Side-chain swaps in an antibody against ribosomal protein bS6

The antibody Fv covered a largely hydrophobic face of beta strands and an adjoining arginine-bearing loop on small ribosomal subunit protein bS6 from a Marinimicrobia bacterium. All structures were modelled, and the effects on binding were predicted from them rather than measured.

Target sequence: MKYYETLYIVKSEFEDDRLNKIQAEVDTYAKKKGGKIVNSYVWGKRRLAYEVDKERYGTFLLLQYGTDNTFTDEFNDWFELHKSVLAYMTIRLDEMPEVKEIRSSTPTETKADSSVKTDQSEQTADVSL

Starting design: VH: EVQLVESGGGLVQPGGSLRLSCAASGLTSVYYDARWVRQAPGKGLEWVSLIDFWGTIGYADSVKGRFIISRHNSKNILYLQMNSLRAEDTAVYFCARWEIEYETEVWGQGTAVTVSA VL: DIQLTQSPSFLSASVGDRVTITCRASQGISDGLAWYQQKPGRAPKLLIYAASSLQSGVPSRFSGSGSGTVFTLTISSLQPEDFATYYCQQDYGKTQTFGQGTKLEIK

Predicted structure:
Amino acid sequence: MKYYETLYIVKSEFEDDRLNKIQAEVDTYAKKKGGKIVNSYVWGKRRLAYEVDKERYGTFLLLQYGTDNTFTDEFNDWFELHKSVLAYMTIRLDEMPEVKEIRSSTPTETKADSSVKTDQSEQTADVSL
Amino acid sequence: EVQLVESGGGLVQPGGSLRLSCAASGLTSVYYDARWVRQAPGKGLEWVSLIDFWGTIGYADSVKGRFIISRHNSKNILYLQMNSLRAEDTAVYFCARWEIEYETEVWGQGTAVTVSA
Amino acid sequence: DIQLTQSPSFLSASVGDRVTITCRASQGISDGLAWYQQKPGRAPKLLIYAASSLQSGVPSRFSGSGSGTVFTLTISSLQPEDFATYYCQQDYGKTQTFGQGTKLEIK
Repeated sequence: MKYYETLYIVKSEFEDDRLNKIQAEVDTYAKKKGGKIVNSYVWGKRRLAYEVDKERYGTFLLLQYGTDNTFTDEFNDWFELHKSVLAYMTIRLDEMPEVKEIRSSTPTETKADSSVKTDQSEQTADVSL
Repeated sequence: EVQLVESGGGLVQPGGSLRLSCAASGLTSVYYDARWVRQAPGKGLEWVSLIDFWGTIGYADSVKGRFIISRHNSKNILYLQMNSLRAEDTAVYFCARWEIEYETEVWGQGTAVTVSA
Repeated sequence: DIQLTQSPSFLSASVGDRVTITCRASQGISDGLAWYQQKPGRAPKLLIYAASSLQSGVPSRFSGSGSGTVFTLTISSLQPEDFATYYCQQDYGKTQTFGQGTKLEIK
């Protein structure tokens, strides 16, 4: 089984309902193509390097998954046609990433923005030979 | 924290080539926007090139067609291939990265390039 | 290309003074303007990004303002360590540019 991570970026103006819908669409497509999701979560709002499609900020989402049959080219084609996705990037992981399942006893932390924290600063990708 | 070290600078004749490297160490990620910035002796800063994390590239007009920015994903190294070098390319070359996760900018200390006969 | 013009090019001031440096863009760049400090023999240091956002670790005496075509960097009470050259830089488009710099000398 090979493991991948896909980062995708949507407009920062999208509210939680819209974000959840897009995330579900992405997750469902990956599963349909034989992907086994390890982690799927919102990374957060980040400033873009320059203006992209009149957007200076985007909401970044991460999807980590495994598959026996690589479908990343089809996934990229699907992202290119997705009206809500500003940009995307897929990298191959050396090993299965740690499961980032957080069970919070404070689901009413409404004023606390995003309580799911995942640090993935130590991941390398090799898409070239 | 992330640290950057440039290498590959030196003395070269006009028309020659050099490849600069920018190696990152520490808590690194592939999710960075990177650029090269140069400074000729006694002069101001000049942007040279950028590459964002999903592969969009930009060049300054003064280097377009001669310089090639690239990155090696598995080694966490940024490159600048400099071809057809001219005397006016003489400068200290800095690499800089915007670390997207940490929302911070990191600079190397620079590598000197001298182009003279 | 988007050109940036800084004024003044050279400034002499005393410790405790309020100092203002202006950067003018040749076209609108929204908030796509950053300010850098550079000391001799050193790499540049980011002070302000997004026109007015203070970078972590930068003293609060530094502030940025403006949008569109005119931007200012202000040092509210000049300190001896603020002797440096200051640059504005735009990141609105894929091609970036720096201003020509402002050399700040402290009397």

Numbering runs sequentially along each chain, not by an antibody scheme. Binder residues are marked VH or VL, and all others belong to the target.

1. VL Asp91Leu replaced a CDR-L3 aspartate that held Arg56 through a salt bridge and a backbone hydrogen bond. Assessed against the target, the variant was predicted to bind far less strongly than the starting design. It could not be placed reliably, but losing the negative charge beside an arginine was a plausible cause.

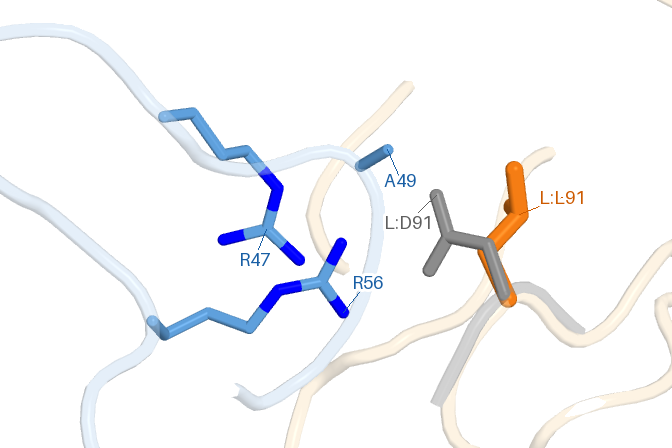
VL Asp91Leu laid onto the earlier pose, with the old side chain gray, the new one orange, and target Arg47, Ala49 and Arg56 blue. Dashes in these pictures mark polar contacts in a single prediction; only those that persist from model to model count as bonds in the text.

2. VH Asp33Asn neutralized a CDR-H1 residue resting against Ala49. With this swap, the modelled complex appeared more stable, and it became the running best. Asparagine kept that contact and VL Gln96 gained a hydrogen bond to the Ala49 backbone, although VH Asp52 stopped packing against Tyr50. A neutral amide was probably easier to bury here than a carboxylate.

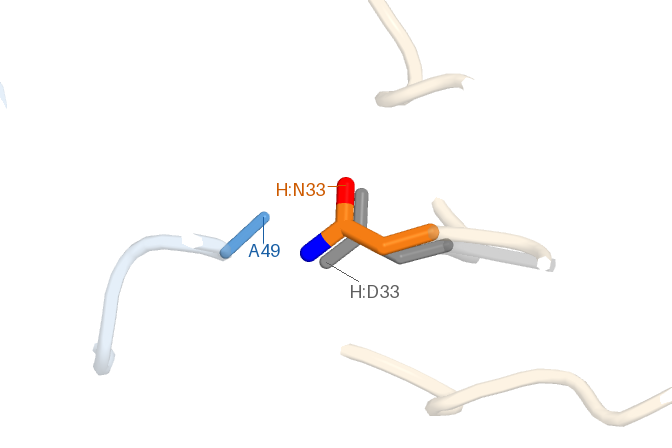
VH Asp33Asn beside target Ala49.

3. VH Tyr31Phe + VL Ala50Val + VL Tyr92Thr altered three loops. VH Tyr31 had hydrogen-bonded to Glu5 amid Leu7, Trp43 and Met89, while VL Ala50 met Arg47 and VL Tyr92 met Glu51. In this binder, the swaps sharply reduced predicted binding. No dependable structure emerged, and no single swap could be blamed.

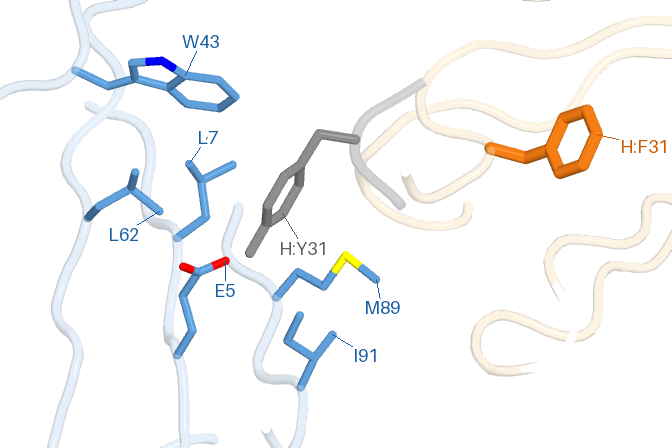
VH Tyr31Phe laid onto the earlier pose, with target Glu5, Leu7, Trp43 and Met89.

4. VH Tyr31Val changed only the tyrosine that linked Glu5 with the hydrophobic strand face. It greatly weakened computed binding. The binder shifted, and valine touched just Leu7 and Trp43, apparently too short to reach Met89 and lacking a hydroxyl for Glu5.

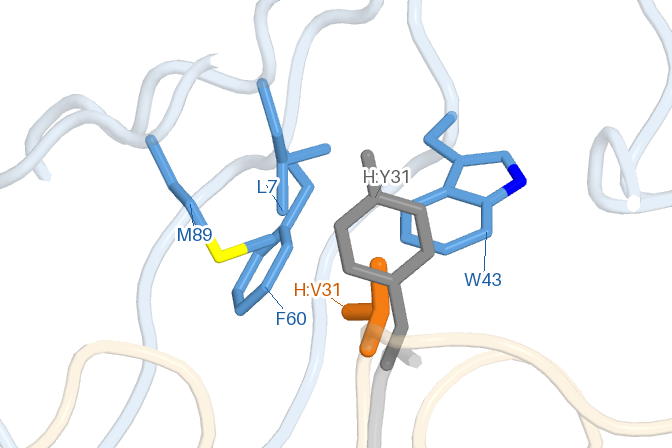
VH Tyr31Val with target Leu7, Trp43, Phe60 and Met89.

5. VH Glu103Trp enlarged a CDR-H3 residue lying against Arg46. According to the prediction, the variant bound much like the running best, and it was not kept. Tryptophan also reached Lys45 and Tyr57, but the wider contact brought no evident benefit.

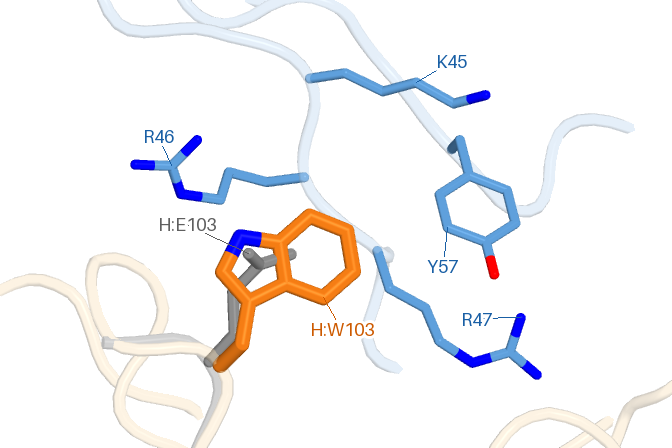
VH Glu103Trp with target Lys45, Arg46, Arg47 and Tyr57.

6. VH Ile100Val trimmed a CDR-H3 residue that touched Arg46 and Phe60 and bonded to Arg46 through its backbone. The bottom line was essentially unaffected predicted binding, so isoleucine stayed. In a shifted pose, valine preserved those contacts and added Trp43, while VH Phe53 left Ile9. The extra carbon seemed dispensable.

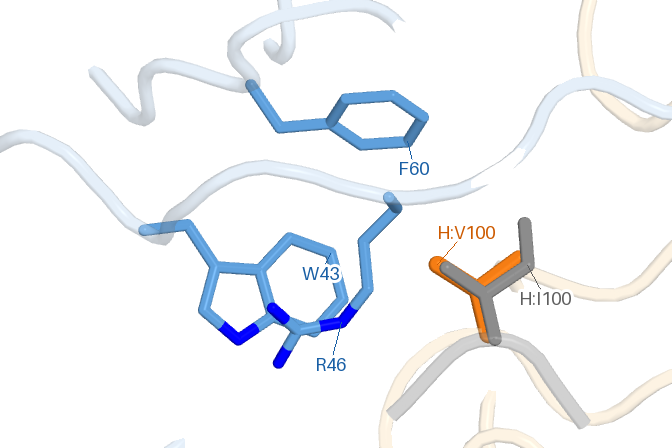
VH Ile100Val with target Trp43, Arg46 and Phe60.

7. VH Glu101Pro + VL Gly32Arg + VL Lys94Ile came next. VH Glu101 had touched Trp43 and bonded through its backbone to Arg46, VL Gly32 had grazed Arg47 and Arg56, and VL Lys94 had leaned on Tyr50. On assessment, the variant was expected to bind less strongly than the running best. VL Arg32 made hydrogen bonds to the target backbone but sat near Arg47, whose salt bridge with VL Asp31 disappeared. VH Pro101 lost the Arg46 bond. Charge repulsion may have contributed, though its effect was not isolated.

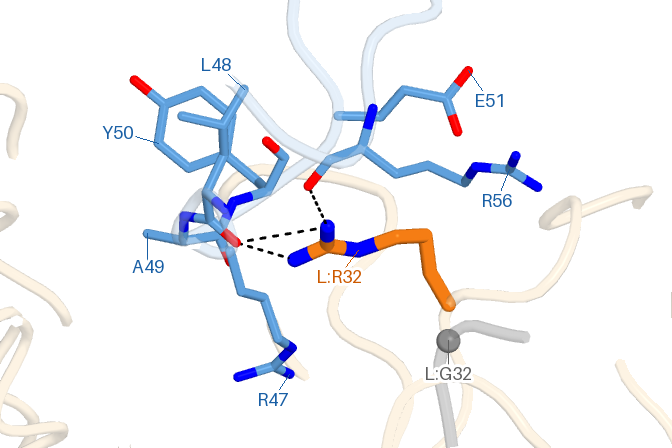
VL Gly32Arg with target Arg47, Leu48, Ala49, Tyr50 and Arg56.

8. VH Leu50Tyr + VL Tyr92Trp + VL Gly93Ser added bulk along the target loop. VH Leu50 had contacted Tyr50, VL Gly93 had skimmed it, and VL Tyr92 had paired backbones with Glu51. Carrying these swaps, the modelled complex appeared about as stable as the running best, which stood. VL Trp92 additionally reached Lys54 and Arg56, but hydrogen bonds to Arg46 and Ala49 vanished elsewhere, perhaps cancelling the gain.

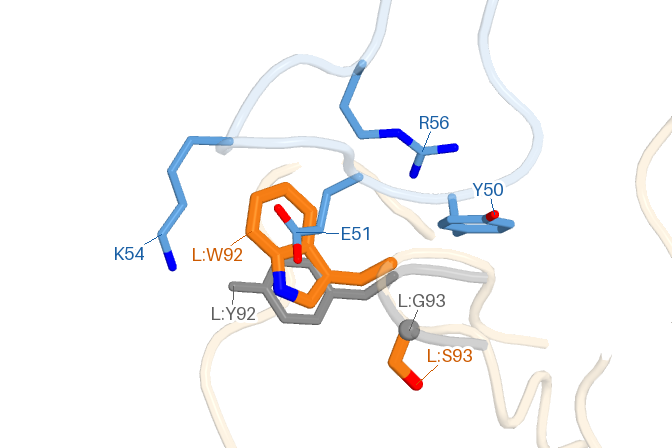
VL Tyr92Trp + VL Gly93Ser with target Tyr50, Glu51, Lys54 and Arg56.

9. VH Tyr31Thr + VH Asn33Phe + VH Glu101Tyr replaced residues that engaged, respectively, Glu5 and the strand face, Ala49, and Trp43 and Arg46. Together they reduced predicted binding. VH Thr31 retained only Trp43, VH Phe33 still met Ala49, and VH Tyr101 lost the Arg46 bond. Losing VH Tyr31 was a likely contributor, given the valine result, but the other swaps could also have mattered.

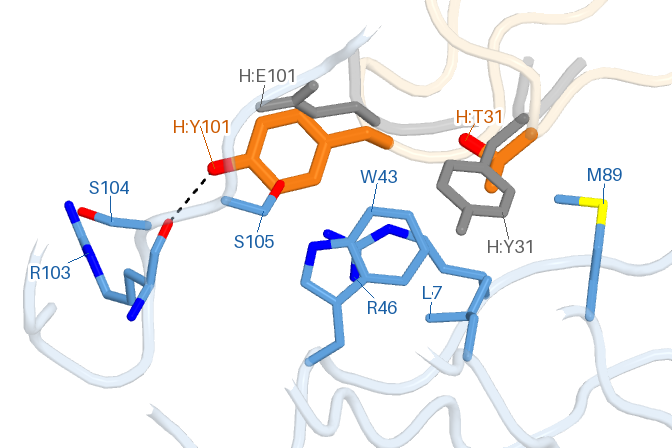
VH Tyr31Thr + VH Glu101Tyr with target Leu7, Trp43, Arg46 and Met89.

10. VL Asp91Trp removed an aspartate that by now formed salt bridges with both Arg47 and Arg56. The swap weakened modelled binding. Tryptophan only brushed Arg47, Ala49 and Tyr50, while VL Ser30 and VL Asp31 took up contacts with Arg56. Bulk seemed a poor substitute for a well-placed charge.

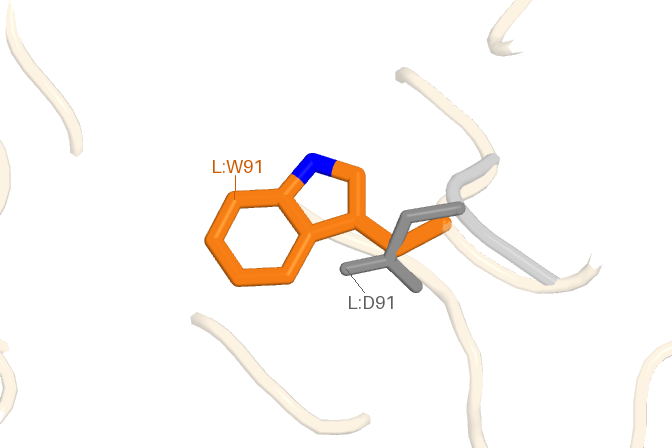
VL Asp91Trp, with no target residue near enough to draw.

11. VL Gly32Phe + VL Gly93Asn + VL Lys94Arg replaced a glycine skirting Arg47 and Arg56, another skirting Tyr50, and the lysine resting on Tyr50. The prediction had this variant binding worse than the running best. VL Phe32 gained contacts with Tyr50, Glu51 and Arg56, and the other two positions changed little, but VL Asp91 lost its backbone bond to Arg56. That bond had also broken in the variant with VL Arg32, suggesting, without proving, that large side chains crowded this spot.

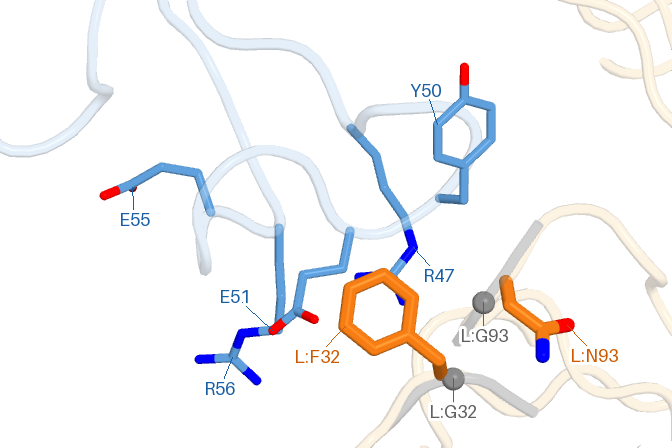
VL Gly32Phe + VL Gly93Asn with target Arg47, Tyr50, Glu51 and Arg56.

12. VH Glu101Pro, now alone, replaced the glutamate contacting Trp43 and Arg46. The net result was little change in computed binding, and glutamate was retained. Proline kept Trp43 but lost the backbone bond to Arg46, possibly offset by new CDR-H2 contacts with Tyr50 and Val52. By inference, the loss in variant 7 involved its VL swaps.

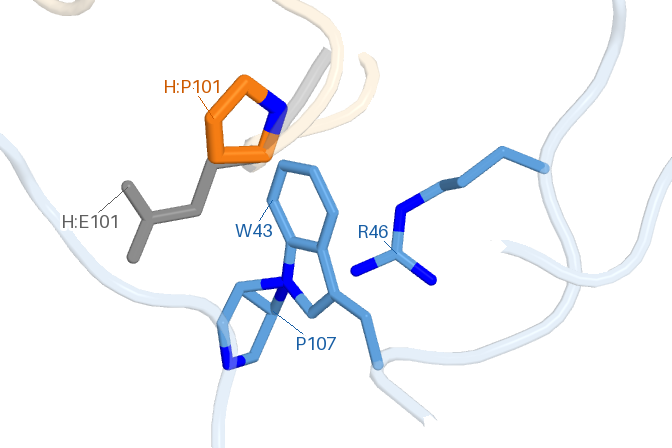
VH Glu101Pro with target Trp43, Arg46 and Pro107.

13. VL Asp91Gly deleted the side chain bridging Arg47 and Arg56. When evaluated, the variant was predicted to bind less strongly than the running best. Glycine scarcely reached Ala49, and the shifted binder lost VH contacts with Ala49 and Tyr50. Since small, aliphatic and aromatic replacements had all fared worse, the carboxylate itself probably mattered.

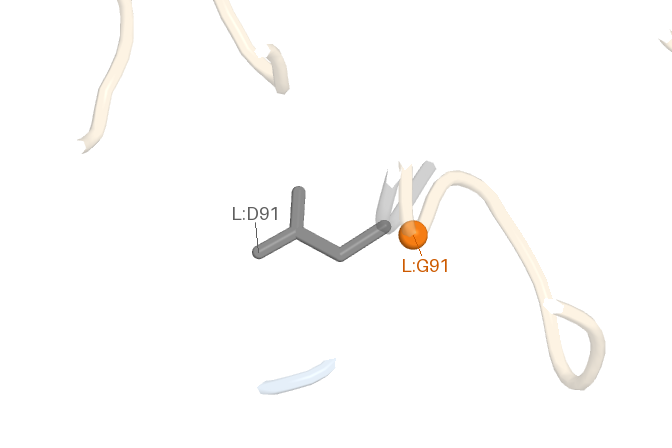
VL Asp91Gly, with no target residue close enough to show.

14. VL Lys94Glu reversed the charge of the CDR-L3 residue lying on Tyr50. The computed complex appeared more stable and became the running best. The binder repositioned so that the backbones of VL Glu94 and VH Gly58 bonded to Tyr50, replacing bonds from VH Asp52 and VH Thr56. VH Glu103 gained a salt bridge with Arg46, and VH Glu101 a hydrogen bond to Trp43. Extra negative charge may have suited this arginine-rich region, although VL Glu94 formed no salt bridge itself.

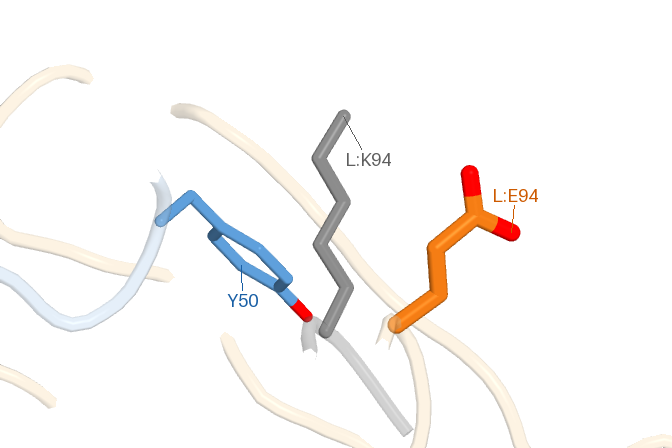
VL Lys94Glu beside target Tyr50.

15. VH Trp54Leu + VH Thr56Ile + VH Ile100Tyr changed CDR-H2 and CDR-H3. VH Trp54 had covered Ile9, Ala87, Tyr88 and Met89, VH Thr56 had touched Tyr50, and VH Ile100 had met Arg46 and Phe60. In this binder, the combination boosted predicted binding and was carried forward. VH Tyr100 kept the old contacts and added a hydrogen bond to the Arg47 backbone, VH Ile56 stayed on Tyr50, and VH Leu54 touched only Ala87. As the pose moved, VH Phe53 traded Met89 for Leu48. The new bond may have helped, but the credit belonged to the set.

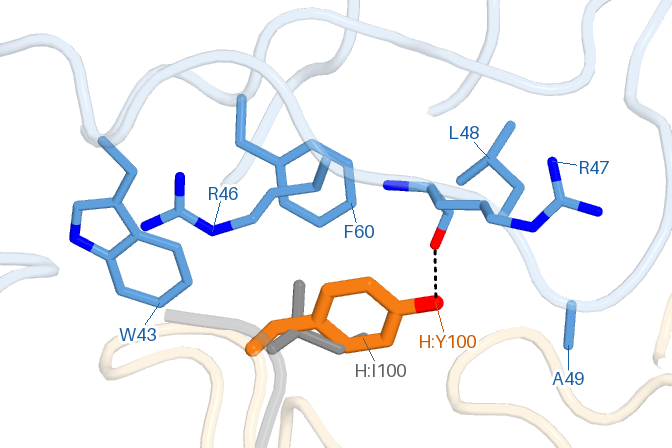
VH Ile100Tyr with target Trp43, Arg46, Arg47 and Phe60.

16. VH Leu27Ile reshaped a CDR-H1 residue in glancing contact with Lys117. It left expected binding about unchanged and was not adopted. The pose shifted and isoleucine made no lasting target contact, consistent with a peripheral position.

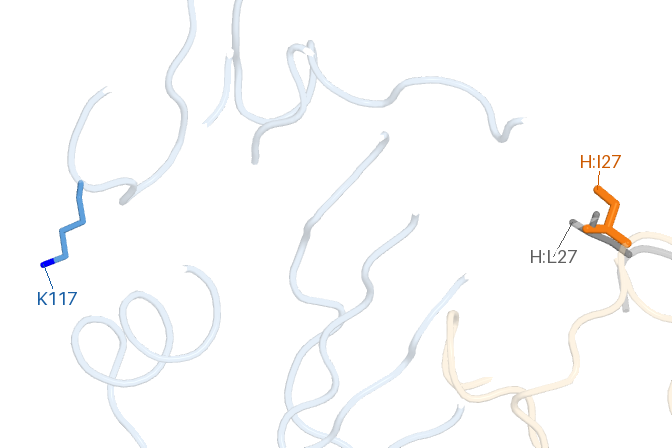
VH Leu27Ile with target Lys117.

The overall best was variant 15, which carried VH Asp33Asn + VH Trp54Leu + VH Thr56Ile + VH Ile100Tyr + VL Lys94Glu. Its interface was modelled with confidence, and it was predicted to bind far better than the starting design.

Final design: VH: EVQLVESGGGLVQPGGSLRLSCAASGLTSVYYNARWVRQAPGKGLEWVSLIDFLGIIGYADSVKGRFIISRHNSKNILYLQMNSLRAEDTAVYFCARWEYEYETEVWGQGTAVTVSA VL: DIQLTQSPSFLSASVGDRVTITCRASQGISDGLAWYQQKPGRAPKLLIYAASSLQSGVPSRFSGSGSGTVFTLTISSLQPEDFATYYCQQDYGETQTFGQGTKLEIK

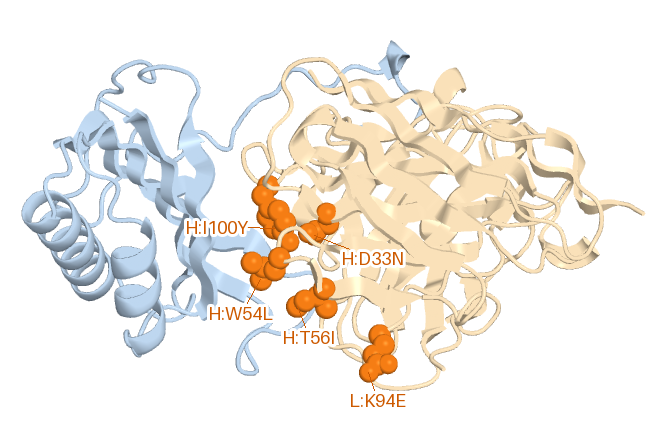
The final complex, with the target pale blue, the binder pale orange, and side chains that differ from the start as orange spheres.

On the strand face, the predictions favored tyrosine at VH 31, with its ring among hydrophobic residues and a hydrogen bond to Glu5, alongside nonpolar packing from VH Val30 and VH Phe53. Opposite the arginines they favored acids, most clearly VL Asp91, which ended up sharing Arg47 with VL Asp31. VH Glu103 paired with Arg46, though it had earlier tolerated replacement. They also preferred asparagine to aspartate at VH 33, glutamate to lysine at VL 94, and VH Leu54, VH Ile56 and VH Tyr100 as a group. The changes to avoid were shrinking VH Tyr31, removing the charge of VL Asp91 and, less certainly, putting a bulky or positive side chain in place of VL Gly32.